# Editing a nanobody against gas vesicle protein K

The target was bacterial gas vesicle protein K, or possibly one domain of it. The site was a helical surface that mixed nonpolar side chains with charged ones, many of them acidic.

Target sequence: MQRAARPPRWNADPEEVRRAVLKLVLTLVELIRQLLERQAIRRMEAGTLTDDETESVGLALMRLHETIQDLARDFDISPDELNLDLGPAGKLM

Starting nanobody: QVQLQESGGGLVQAGGSLRLSCAASGSTFRGGFMTWYRQAPGKQREWVATMTFTGTKYYASSVEGRFTLSRDNAKNTVYLQMNSLKPEDTAVYYCNLARFSRAYWGQGTQVTVSS

Backbone model:
Amino acid sequence: MQRAARPPRWNADPEEVRRAVLKLVLTLVELIRQLLERQAIRRMEAGTLTDDETESVGLALMRLHETIQDLARDFDISPDELNLDLGPAGKLM
Amino acid sequence: QVQLQESGGGLVQAGGSLRLSCAASGSTFRGGFMTWYRQAPGKQREWVATMTFTGTKYYASSVEGRFTLSRDNAKNTVYLQMNSLKPEDTAVYYCNLARFSRAYWGQGTQVTVSS
């Protein structure tokens, strides 16, 4: 005869919750960065950016990318964990 | 001091191919935003293709499917493979690198496509 055991209680680790929230936030920021990049490319093809503006956009996108990578590293989040592929499956889900 | 040198231009028959190179000295293309432009006589400079610092590639609609970007980080060089060339591709082709707080331009290489 087996004594009935209480089901184990699982408590969320506060650091795991914080990490998950940071991952979600960084994923959203990287999505926004990718959308801005695509917009910048459309403007470059349309010829609506000056040479100075084109250079500034490229530099800003580079700095934003570096900042996102640095923050991910600081919180031990792999860049691959950010799920930034906008392909057919809609990986954001 | 960063300097960019384009090469690989020349005269080619329509339907032919050329490969342009943009070699950098004094800095690397890794971490930069690299763009090819072209300018025909009497026309405004036209965007052709861009490789971002993550390696993502974008092409102008007039060249997509015909032109291909690639990069050799060991040689610090970006290439533009131009296939199925048309007379309207005739221009001086320039490479541009945006890195850190500065942008750098090459001197240009002439591409001439005869019919």

Nothing was measured in a lab: structures and outcomes alike were computed. Residues are numbered sequentially along each chain, not by an antibody scheme. Each step was compared with the baseline, the best design up to that point, and only improvements were carried forward.

## Step 1: A103V

A103V left predicted affinity about the same. In CDR3, alanine had packed against the target's E55, and valine also reached L59, but the extra nonpolar contact brought no clear benefit.

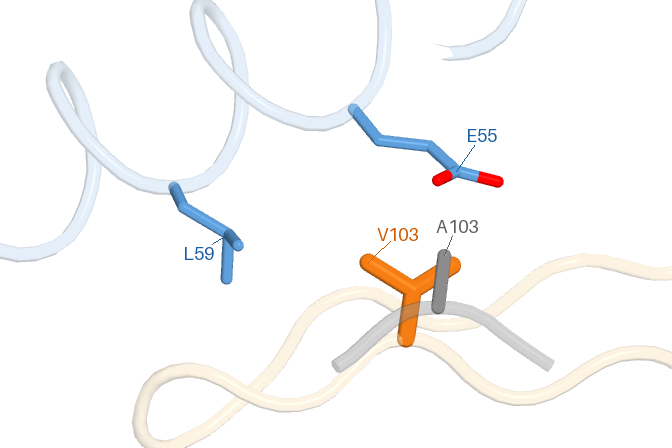
A103V beside target E55 and L59, with the old side chain gray, the new one orange and target residues blue. The close-ups each come from a single predicted structure, whose polar contacts are dashed; some don't hold up in repeat predictions, and the text doesn't count them.

## Step 2: G32S+F100R

G32S+F100R made no real difference to predicted binding. Serine in CDR1 lost glycine's faint contact with target M62. Arginine in CDR3 only grazed target L59 and M62, as phenylalanine had, and now brushed R63 too. Binder T54 lost its packing against target H65.

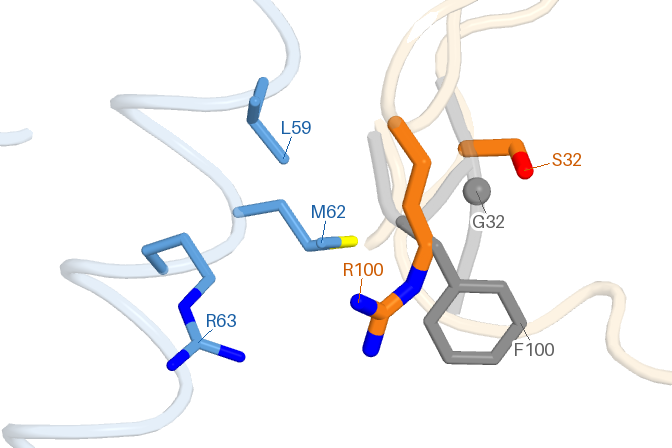
G32S+F100R with target L59, M62 and R63.

## Step 3: Y58I

Y58I was predicted to diminish binding greatly. This CDR2 tyrosine had hydrogen-bonded to target E37 while packing against E37 and I41, and without it the complex could not be placed reliably. Isoleucine has neither a hydroxyl nor a flat ring, so hydrophobicity alone was probably insufficient.

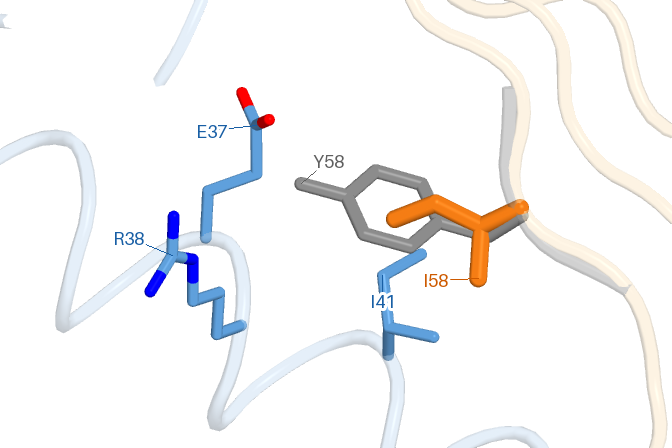
Y58I laid onto the baseline pose, with target E37, R38 and I41.

## Step 4: T56R

The calculation disfavored T56R. The CDR2 threonine had only skimmed target E37. Arginine might have paired with that acid, but the variant's pose was uncertain. A long side chain may have been hard to accommodate here.

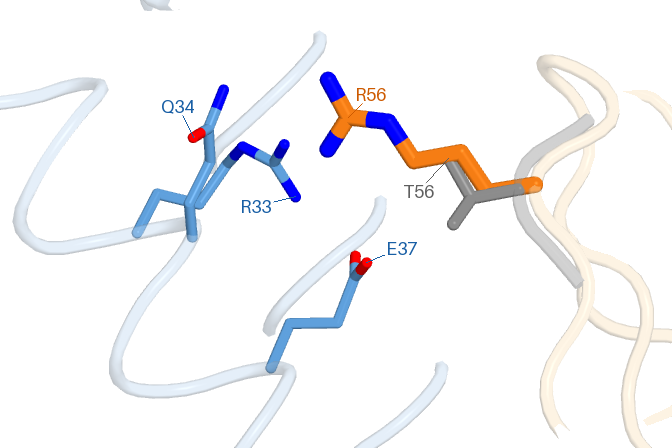
T56R laid onto the baseline pose, with target R33, Q34 and E37.

## Step 5: F53L+Y58Q

With F53L+Y58Q, predicted affinity decreased sharply. The edits removed two CDR2 rings, one lying against target L61, M62 and H65 and the other against E37 and I41, and no dependable pose remained. Given step 3, losing the tyrosine could have sufficed, so the effect of leucine was unresolved.

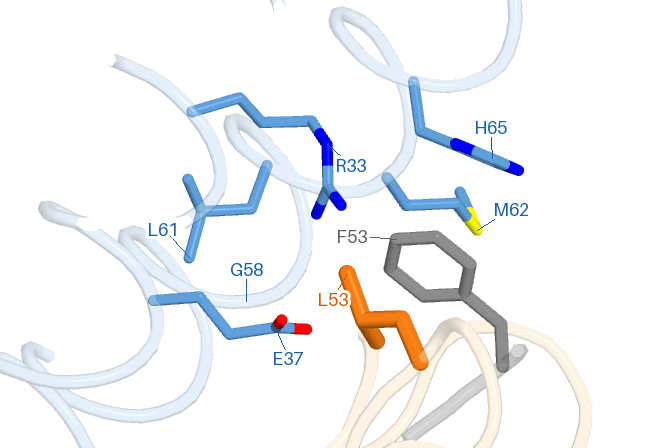
The F53L edit with target R33, E37, G58, L61, M62 and H65.

## Step 6: M34W

Predicted binding was essentially unchanged by M34W. Neither side chain at this CDR1 position made lasting contact with the target. The neighboring binder residue F33 gained packing against target L61, too little to displace the starting design as baseline.

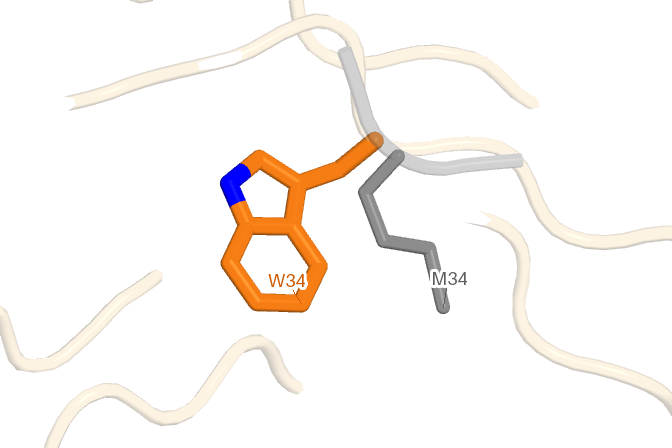
M34W, with no target residue close enough to draw.

## Step 7: A98V+S101Q

A98V+S101Q was predicted to boost binding and became the baseline. Within CDR3, valine kept alanine's packing against target L59. Glutamine packed against target R63, whereas serine had only brushed L59 and R63. The larger side chains may have fitted the helix more closely, though neither was tested alone.

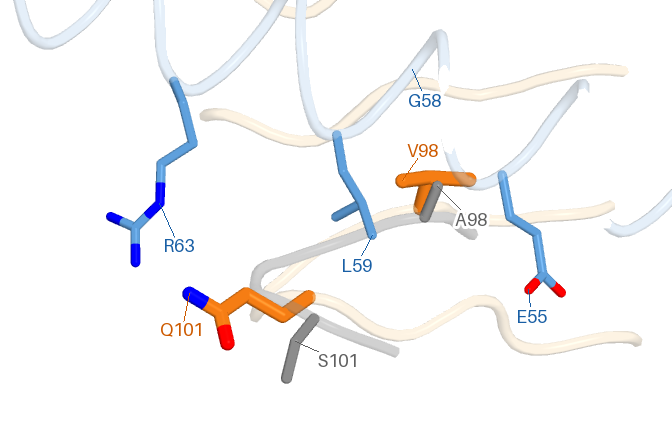
A98V+S101Q with target E55, G58, L59 and R63.

## Step 8: K57I

The K57I variant was predicted to bind worse. Neither residue at this CDR2 position touched the target consistently, so the contacts did not explain the loss. One possibility was that a branched, nonpolar residue disturbed the strand carrying binder Y58.

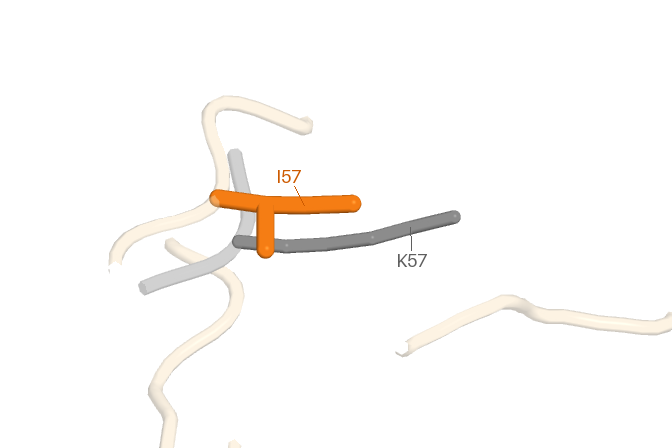
K57I, with no target residue within drawing range.

## Step 9: Y58N

Y58N was strongly disfavored by the calculation. The tyrosine's hydrogen bond to target E37 and its packing on E37 and I41 gave way to an unreliable pose. Asparagine can donate hydrogen bonds but is short. Taken with isoleucine, this suggested that the position needed reach, a broad packing face and a polar tip together.

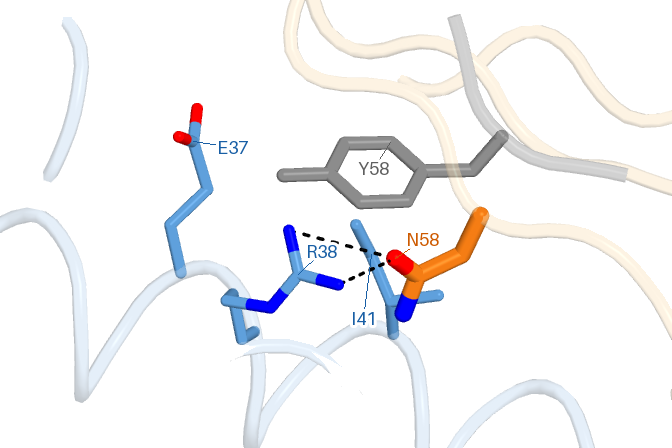
Y58N with target E37, R38 and I41.

## Step 10: T54Q

For T54Q, predicted affinity held steady. The CDR2 threonine had by now only light contact with target H65, whereas glutamine packed against it and hydrogen-bonded to both H65 and target R33. Binder Q101 also gained a backbone hydrogen bond to target E55. However, binder T52, V98 and A103 lost packing on target E37, L59 and E55, respectively, which may have canceled the gains.

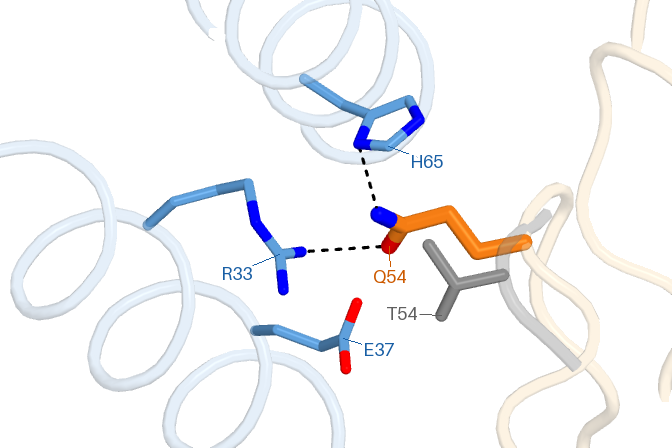
T54Q with target R33, E37 and H65.

## Step 11: F33H+Y58R

F33H+Y58R was predicted to bind far worse. In this baseline, F33 of CDR1 only grazed target G58, while binder Y58 still held target E37 and I41. The variant had no trustworthy pose. The histidine's share was unknown, but the result matched every other loss of the tyrosine, even though arginine offered a charge complementary to E37.

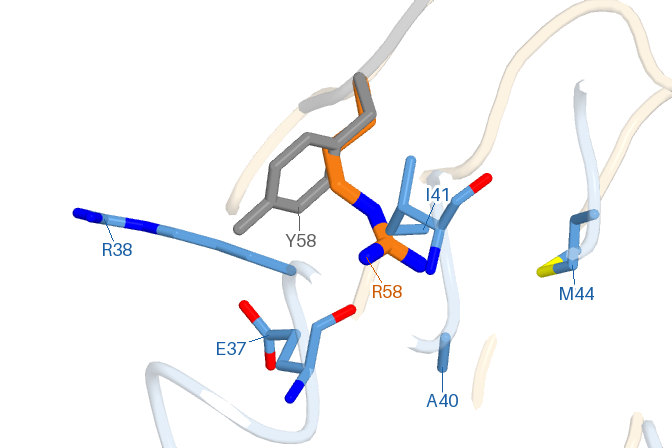
The Y58R edit laid onto the baseline pose, with target E37, R38, A40, I41 and M44.

## Step 12: T54L+T56M

Predicted affinity decreased with T54L+T56M. The two CDR2 threonines had lightly touched target H65 and E37, respectively, and their larger nonpolar replacements left the pose in doubt. Position 54 had tolerated glutamine while position 56 had fared poorly with arginine, so length at 56 was a plausible but unproven cause.

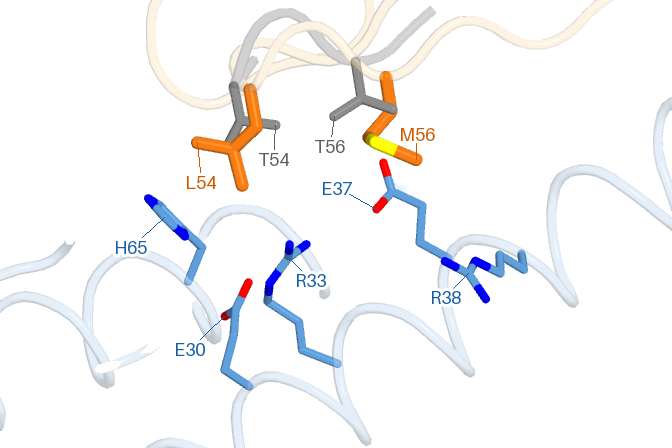
T54L+T56M with target E30, R33, E37, R38 and H65.

## Step 13: F53V

F53V came out about even in predicted binding. Of phenylalanine's three target partners, L61, M62 and H65, valine kept only M62. Elsewhere, binder F33 and Q101 gained packing on target M44 and E55, and binder T52 hydrogen-bonded to target E37. In the framework, R45 lost its salt bridge to target D51 and S61 its hydrogen bonds to target E45. The ring therefore appeared dispensable.

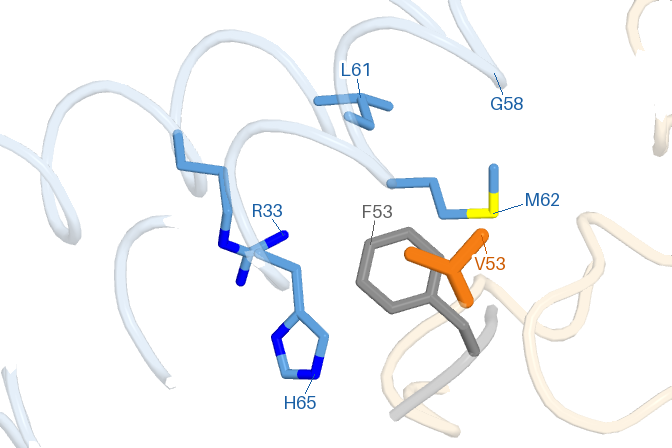
F53V with target R33, G58, L61, M62 and H65.

## Step 14: R99G

R99G was predicted to boost binding greatly and was carried forward. The CDR3 arginine had just skimmed target M62, and glycine skimmed L59 and M62, a difference too small to explain the gain. Removing a bulky charged side chain, or freeing the backbone, may have let the loop settle against the helix.

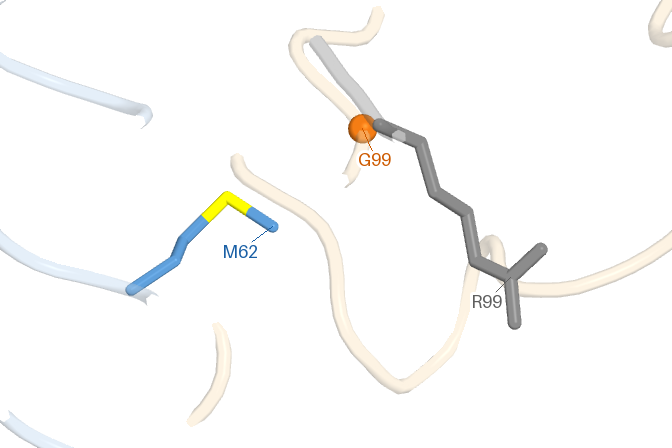
R99G with target M62.

## Step 15: F53D

The calculation favored F53D, which joined the baseline. Aspartate kept the packing against target M62, gave up L61 and H65, and sat close to the like-charged target E37. These contacts did not account for an improvement. Valine had been neutral on the previous baseline, so smaller size alone was an unlikely reason. Aspartate may have suited the CDR2 turn or been attracted to nearby target R33, although no salt bridge appeared.

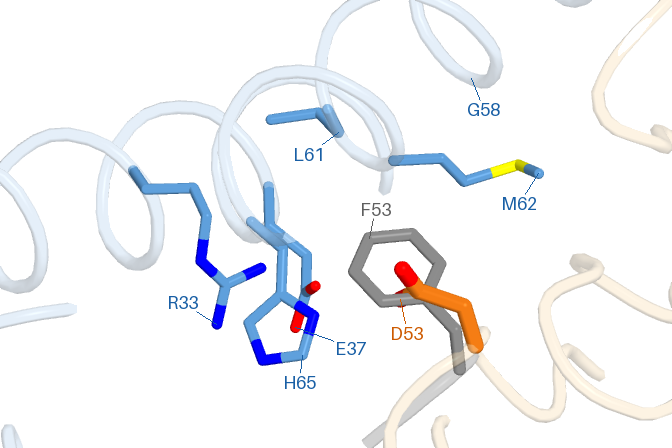
F53D with target R33, E37, G58, L61, M62 and H65.

## Step 16: R102K

R102K had no appreciable effect on predicted affinity. The CDR3 arginine had brushed target E55, and lysine brushed E55 and L59. Both were long and positive, and neither formed a salt bridge with the glutamate.

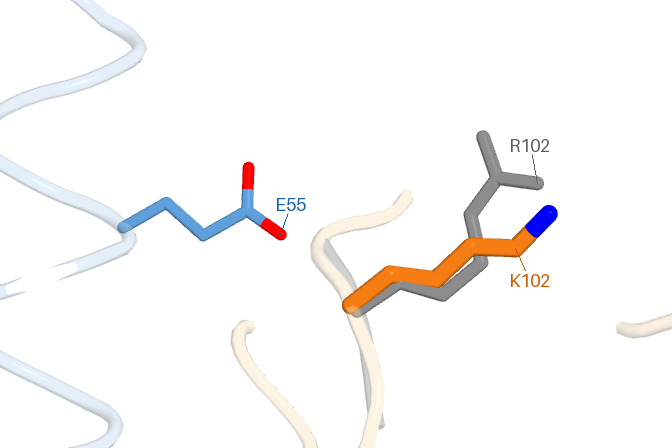
R102K with target E55.

## Step 17: R102G

With R102G, predicted affinity increased, and the edit was kept. Glycine touched target E55 as lightly as arginine had, while binder V98 lost packing on target L59 and binder F100 lost a backbone hydrogen bond to target R63. The contacts again offered no explanation. Since lysine had been neutral, the benefit may have come from shedding a long cationic side chain or gaining flexibility.

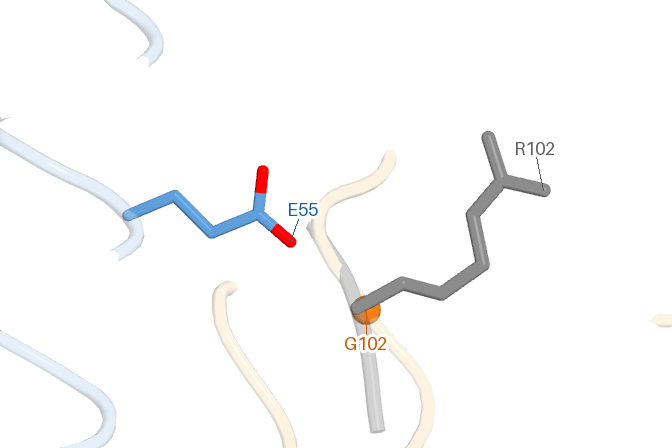
R102G with target E55.

## The combined edits: F53D+A98V+R99G+S101Q+R102G

The best design carried these five edits, four of them in CDR3. It was predicted to bind far better than the start, with a confidently modelled interface.

Final nanobody: QVQLQESGGGLVQAGGSLRLSCAASGSTFRGGFMTWYRQAPGKQREWVATMTDTGTKYYASSVEGRFTLSRDNAKNTVYLQMNSLKPEDTAVYYCNLVGFQGAYWGQGTQVTVSS

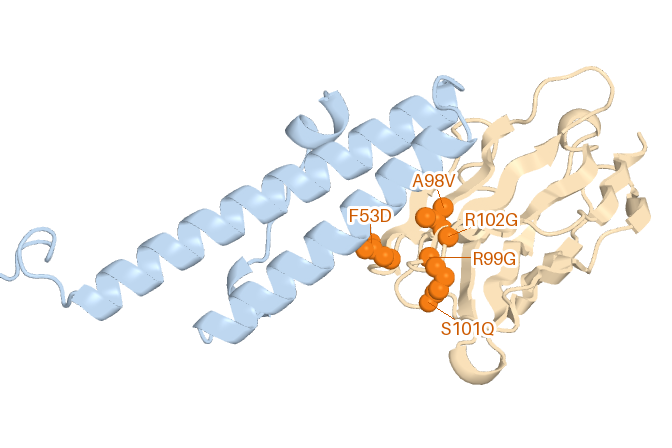
The final complex, with the target pale blue, the binder pale orange and side chains that differ from the start as orange spheres.

## What this target wants from a binder

Above all, the predictions favored tyrosine at binder position 58, hydrogen-bonded to target E37 and packed against E37, R38 and I41. Around it, binder T50 and T52 packed on target I41 and E37, and framework W47 covered target I41, M44 and E45. Binder R45 paired with target D51, and binder S61 hydrogen-bonded to target E45, although none of these supporting residues was edited.

On the other helix, the final model placed mainly nonpolar side chains. Binder F33 lay against target G58, L61 and M62, and binder F100 against target L59, M62, R63 and E66. Binder V98 and A103 packed on target E55, with A103 adding a backbone hydrogen bond. Binder D53 and T54 met target M62 and H65.

In the binder's CDR3, the predictions favored glycine over arginine at 99 and 102, and valine at 98 together with glutamine at 101. In CDR2 they preferred aspartate to phenylalanine at 53, and argued against replacing Y58, putting isoleucine at 57 or, less certainly, using any long side chain at 56. Added contacts alone were a poor guide, since the largest predicted gain came from removing a side chain that had hardly met the target.